The target is a PIN-family toxin component of a toxin-antitoxin system from Burkholderiales, and the binder is a nanobody.

Target sequence: MKPALRVVLDTNVVLSALVFGGGPAARVRSGWQSRRIVPLASSATVGELLRVLAYPKFKLTANAQEDLLADYLPYVQIVKIPNSPPIVPPCRDPFDLPFLHLAIAGKARALVSGDKDLLVLDGAPGLCRVFAVEAFCREVLGE
Starting nanobody: DVQLQASGGGSVQAGGSLRLSCVASQNTENFLIIGWYRQVPGSQRERVALIVFDYTILAGSVEGRFTISRDNAKNSIYLQMNNLKPEDSAVYYCRARLFPSYWGQGTQVTVSS

In silico complex, binder last:
Amino acid sequence: MKPALRVVLDTNVVLSALVFGGGPAARVRSGWQSRRIVPLASSATVGELLRVLAYPKFKLTANAQEDLLADYLPYVQIVKIPNSPPIVPPCRDPFDLPFLHLAIAGKARALVSGDKDLLVLDGAPGLCRVFAVEAFCREVLGE
Amino acid sequence: DVQLQASGGGSVQAGGSLRLSCVASQNTENFLIIGWYRQVPGSQRERVALIVFDYTILAGSVEGRFTISRDNAKNSIYLQMNNLKPEDSAVYYCRARLFPSYWGQGTQVTVSS
């Protein structure tokens, strides 16, 4: 049995996979459900997901939010970020730092995001590859 | 099977404090989502506080007054309630969510003016 691929999924990727049933995000969800990938999370990234799920435009009750989390959290590996977090490539948006800390501290093989501020970091020394969702599905999950 | 035993409710005057406890019959370390909810007769049960891993959230109506915590060594979940108001009167339920989820039996909190 091949070991599951350790990945960081940004909040919008997780949200799309949980709330909407189609497209590339659904293939990412299938990947964690089948244990082909192991999504990594930290306290900061869990907190962001919880905050986004509560956004009024989704009109989710507290119980519905928790039911969606139950489709994700059992597959997640929690990574404790050191008090002295790892050195990361320069990042324009400080709100993206938790994903970079998580990818490095968790020894992720991929970071999956639609955010241009993260995508521009692909190829940075010490960081894993950074993929848009469609590219991740094609290039990593395709086989 | 997991049993959750809630306690610590009671009557208190406005401005007072209570500490609710919820003791699980098994180790709580594996529970992914732990929370406190409250219900008054004729209303839907509402979420008061939640812990997901080590991240906590509170309902806006209790923020700054209530604190949720857990002590995995004691298999316990706590809700510290300070500066209580009559509007906080309700039956308070704890819940632990793994697959499946478990509810405590409820504990009554009554806040008089």

Residues are numbered sequentially along each chain as shown. Everything here, structures and outcomes alike, comes from computation; nothing has been measured in a laboratory.

Where does the nanobody sit? The modelled site is mostly helical. It combines a greasy surface (the target's V46, L50, L69, A70, L73 and P74) with two acids, E66 and D67. In the starting design, binder residues L32 and I33 of CDR1 lie against the greasy part, with I33 also touching E66. In CDR2, V52, F53 and Y55 cover the target's V46, G47, L50, L73 and I78 between them, L50 touches E66, and D54 hydrogen-bonds to S43. In CDR3, R95 and R97 form salt bridges with the acids, while framework residues Y37 and R47 also reach E66. Each mutant below is compared with the working design, meaning the best one so far.

Would V52L/F53W, two enlarged neighbours in the binder's CDR2, be considered an affinity-maturing change? No, the pair is predicted to erode affinity severely, so the working design stays as it is. V52 starts against the target's V46 and L50, and F53 against V46, L73 and I78. The model gives no reliable placement for either new side chain, so the cause stays open. Added bulk may be hard to fit here, but the pair cannot say which substitution does the harm.

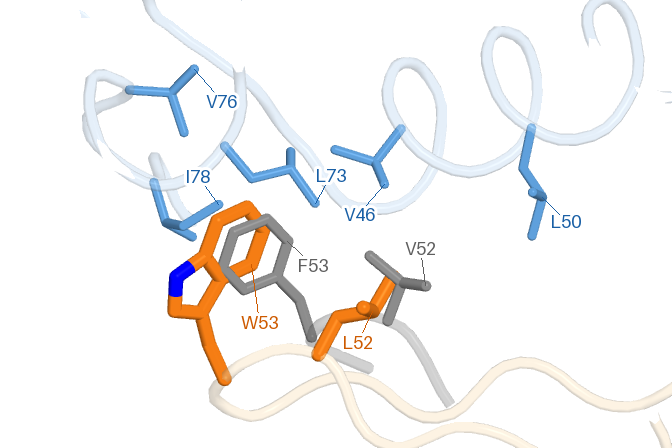
Close-up of V52L/F53W, with the old side chains in gray, the new ones in orange and the target's V46, L50, L73, V76 and I78 in blue. Each close-up shows one of several predicted models, with close polar atoms joined by dashes; the text counts only contacts that most of the models share.

Does the L50T variant, which puts a small polar residue in the binder's CDR2, bind the target less well than the working design? Yes, far less well by prediction, and L50 is kept. The binder's L50 rests against the target's E66, beside several other binder residues that use the same acid. T50 has no dependable modelled position. A likely reason is that threonine is too small to replace leucine's bulk.

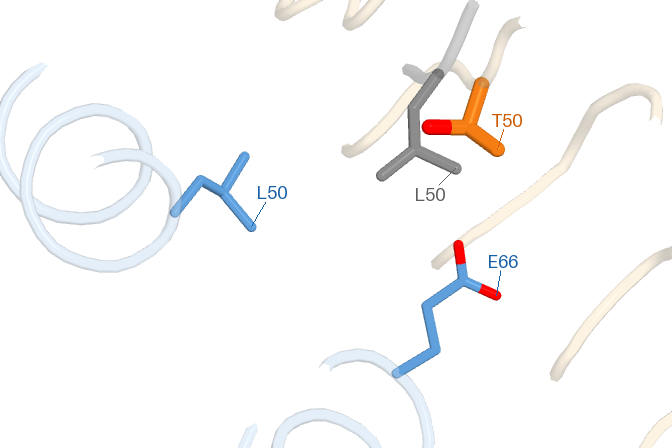
Close-up of L50T, with the target's L50 and E66 drawn.

Is Y55H, also in the binder's CDR2, an upgrade over the working design for binding? Yes, it's predicted to be a large upgrade, and H55 is carried forward. Y55 only touches the target's G47 and L50. H55 keeps both, adds V46, and hydrogen-bonds to the backbone of S43 and G47. Those polar contacts probably outweigh small losses elsewhere, such as a hydrogen bond from the binder's R47 to the target's Q65.

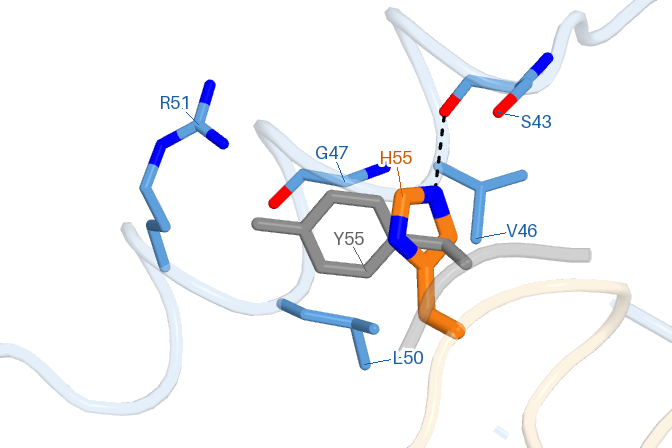
Close-up of Y55H, with the target's S43, V46, G47, L50 and R51 drawn.

How would L32T, which trims a greasy CDR1 residue of the binder, change engagement with the target? It leaves predicted engagement about unchanged, so L32 stays for now. L32 lies against the target's L73 and I78, whereas T32 makes only faint contact with L73 and P74. Losing that much contact at so little cost suggests that L32 contributes little in this version of the binder.

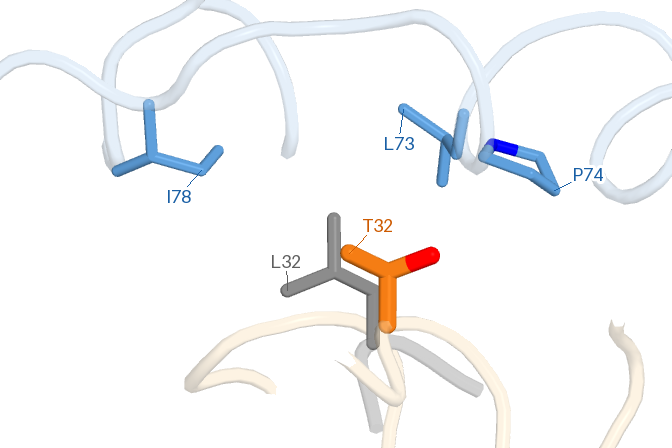
Close-up of L32T, with the target's L73, P74 and I78 drawn.

Does F53L, swapping an aromatic ring for a smaller greasy chain in the binder's CDR2, make it bind the target better? No, predicted binding stays about the same, and F53 remains in the working design. Both side chains touch the target's S43, V46 and I78. The spot seems to ask for a greasy residue without needing an aromatic one.

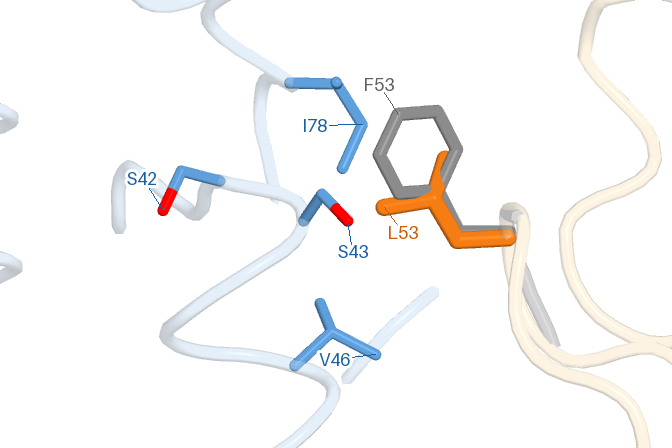
Close-up of F53L, with the target's S42, S43, V46 and I78 drawn.

Would R97M, which removes a positive charge from the binder's CDR3, be considered an affinity-maturing change? No, it is predicted to erode affinity severely, and R97 is retained. R97 makes salt bridges with the target's E66 and D67 and also touches A70. M97 keeps only a contact with E66. Methionine has length but no charge, so the lost pairing with two acids is the likely cause.

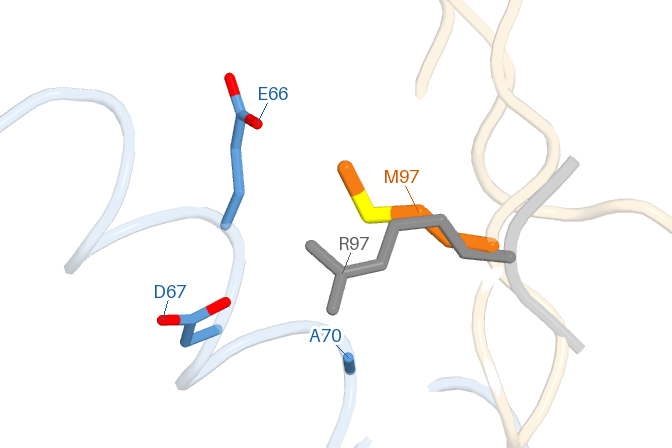
Close-up of R97M, with the target's E66, D67 and A70 drawn.

Does the I33Q/F53L variant, with one substitution in the binder's CDR1 and one in CDR2, bind the target less well than the working design? No, it is predicted to bind better, and both substitutions are carried forward. I33 touches the target's L69, A70 and L73. Q33 instead hydrogen-bonds to the backbone of E66 while still resting on E66 and L69. L53 keeps V46 and I78. Since F53L alone makes almost no difference in this same background, the gain probably depends on I33Q, though a joint effect isn't excluded.

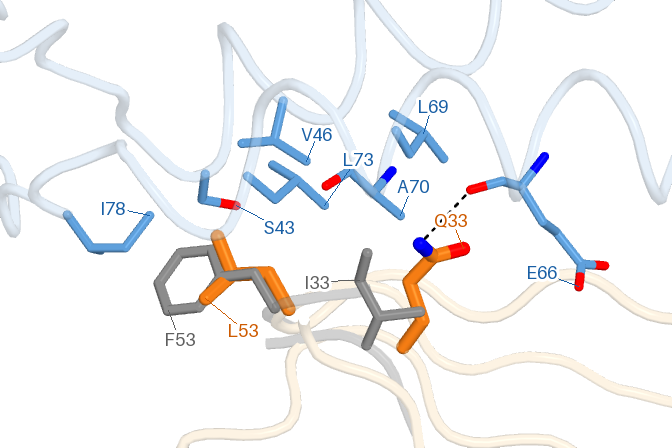
Close-up of I33Q/F53L, with the target's S43, V46, E66, L69, A70, L73 and I78 drawn.

Is D54G, which strips the side chain from a CDR2 acid of the binder, an upgrade over the working design for binding? No, it's predicted to be a large downgrade, so D54 stays. D54 hydrogen-bonds to the target's S43, and G54 has no lasting contact with the target. Glycine has no side chain to make that bond, which plausibly accounts for much of the loss.

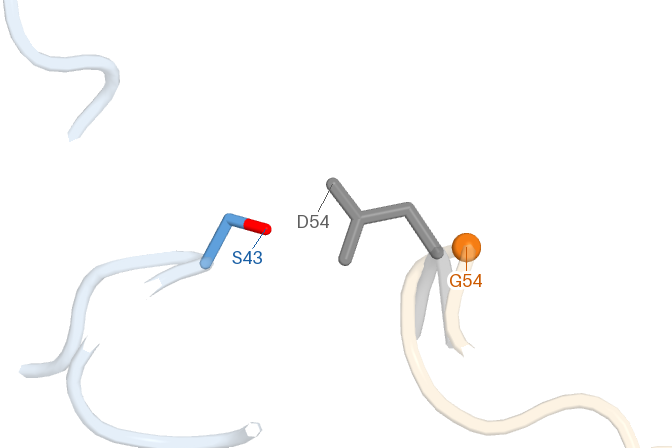
Close-up of D54G, with the target's S43 drawn.

How would Q33K/H55F, with one substitution in the binder's CDR1 and one in CDR2, change engagement with the target? It is predicted to weaken engagement greatly, and Q33 and H55 both remain. Each of them hydrogen-bonds to the target's backbone, Q33 at E66 and H55 at S43 and G47. Neither replacement has a trustworthy modelled position. Phenylalanine cannot form histidine's side-chain hydrogen bonds, which may contribute, but the two effects are not separated.

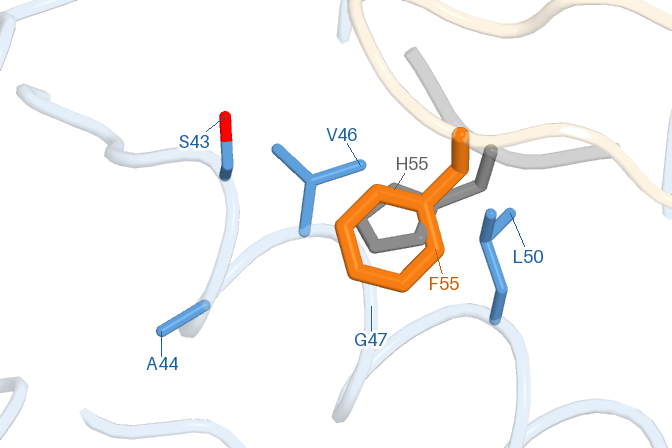
Close-up of the H55F part of Q33K/H55F, with the target's S43, A44, V46, G47 and L50 drawn.

Do I57L in the binder's CDR2 and F99I in its CDR3, made together, help it bind the target better? No, predicted binding stays about the same, and neither is adopted. Residue 57 only grazes the target's L50 before and after. F99 and I99 both rest on P74 and Y75. The simplest reading is that one greasy residue replaces another at each position, with little to gain or lose.

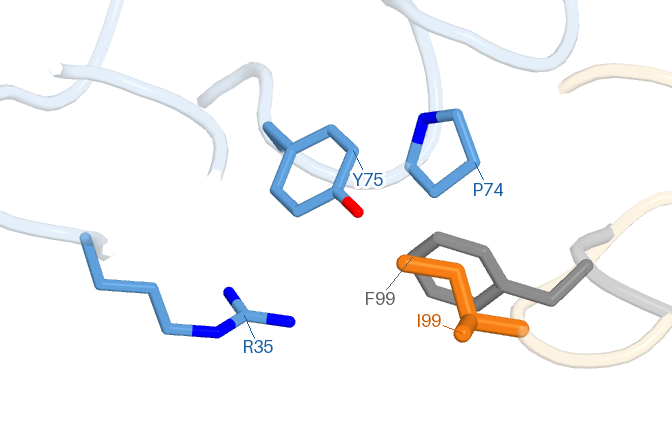
Close-up of the F99I part of I57L/F99I, with the target's R35, P74 and Y75 drawn.

Would L32T, tried again now that the binder carries Q33, L53 and H55, be considered an affinity-maturing change? Yes, this time it is predicted to mature affinity, and T32 joins the working design. L32 and T32 both touch the target's L73, so the listed contacts do not explain the gain. The same substitution was neutral before, which suggests that its value depends on the residues around it.

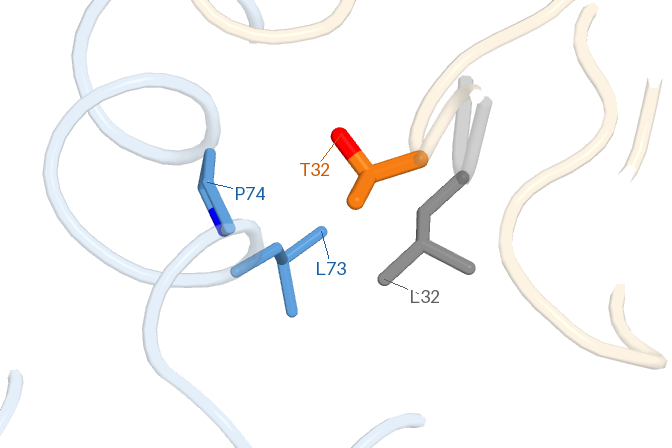
Close-up of L32T, with the target's L73 and P74 drawn.

Does the R97W variant, which puts a large aromatic ring in the binder's CDR3, bind the target less well than the working design? Yes, it is predicted to bind less well, and R97 stays. R97 now pairs with the target's D67 and touches A70, while W97 touches only E66. Tryptophan brings size but no positive charge, so it cannot replace the salt bridge.

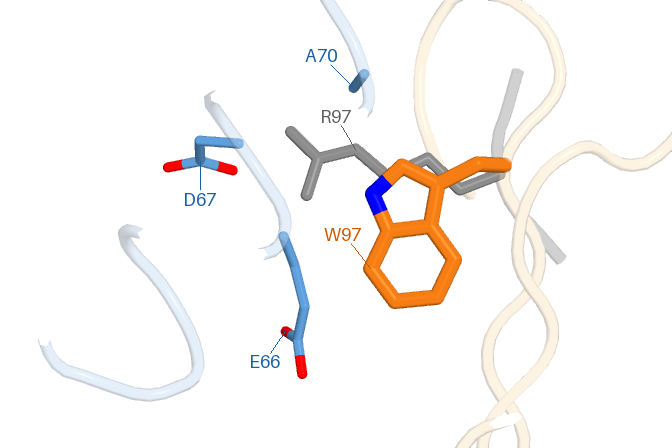
Close-up of R97W, with the target's E66, D67 and A70 drawn.

Is R95H, at the start of the binder's CDR3, an upgrade over the working design for binding? No, it's a large predicted downgrade, so R95 is kept. R95 forms a salt bridge with the target's E66, and H95 holds no stable contact. Histidine is shorter and often uncharged, which probably leaves the acid poorly matched. R97 picks up a contact with E66, but that evidently does not compensate.

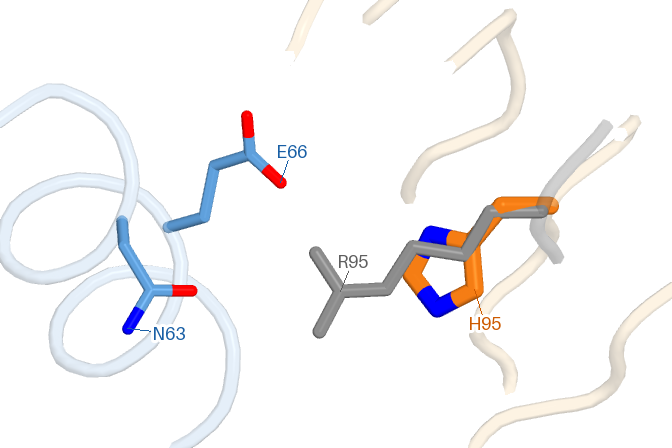
Close-up of R95H, with the target's N63 and E66 drawn.

How would Q33L/L98K, one substitution in the binder's CDR1 and one in CDR3, change engagement with the target? It is predicted to weaken engagement, and neither is carried forward. Q33 loses its hydrogen bond to the backbone of the target's E66 when it becomes L33, which rests on L69 and A70 instead. K98 still touches P74, as L98 did. The missing hydrogen bond is a reasonable suspect, but L98K may share the blame.

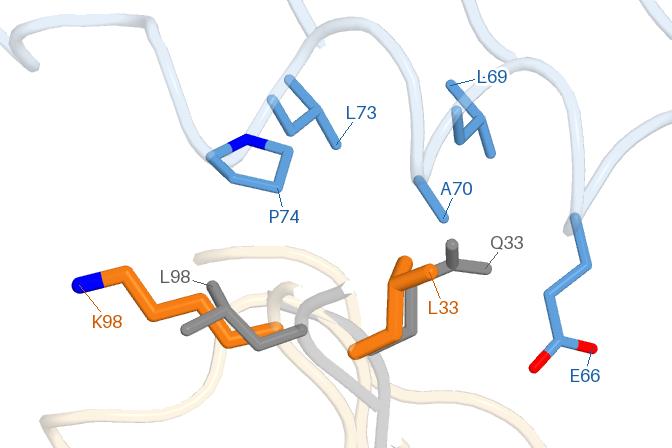
Close-up of Q33L/L98K, with the target's E66, L69, A70, L73 and P74 drawn.

Does V52L, now on its own in the binder's CDR2, make it bind the target better? No, it is predicted to bind far worse, and V52 stays. L52 keeps the contact with the target's L50 and even gains L69, while the binder's Q33 loses L69. Contacts alone do not account for so large a drop; the extra bulk may disturb a tight fit.

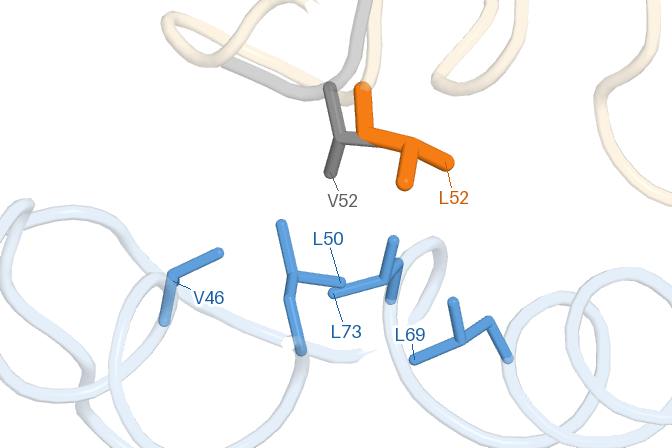
Close-up of V52L, with the target's V46, L50, L69 and L73 drawn.

The best design therefore carries L32T/I33Q/F53L/Y55H, and is predicted to bind far better than the starting nanobody.

Final nanobody: DVQLQASGGGSVQAGGSLRLSCVASQNTENFTQIGWYRQVPGSQRERVALIVLDHTILAGSVEGRFTISRDNAKNSIYLQMNNLKPEDSAVYYCRARLFPSYWGQGTQVTVSS

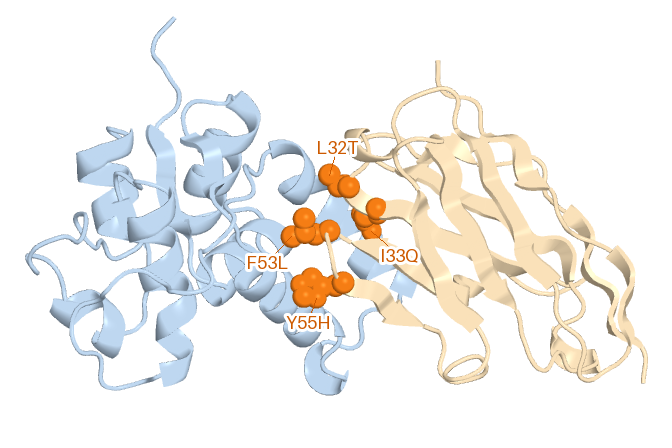
The whole final complex, with the target in pale blue, the binder in pale orange and the side chains that differ from the start as orange spheres.

What does this target want from a binder? The predictions favor positive charge facing its acids. Arginine at binder position 95 serves E66, and arginine at 97 serves D67; histidine at 95, and methionine or tryptophan at 97, all lose ground. They also favor polar side chains at the edges of the greasy surface: D54 for S43, H55 for the backbone of S43 and G47, and probably Q33 for the backbone of E66. Lysine and leucine at 33, like phenylalanine at 55, appear only in losing pairs, so their separate costs are unknown.

The greasy positions are about fit. L50 should not shrink to threonine, and V52 should not grow to leucine. Position 53 accepts phenylalanine or leucine, while tryptophan there remains unresolved because it was tried only alongside V52L. Threonine at 32 helps only in the later background, a reminder to retest neutral substitutions once their surroundings change. Positions 57 and 99 seem tolerant of similar greasy residues, at least when changed together. Above all, avoid giving up a charge pair or a hydrogen bond merely to gain greasy contact.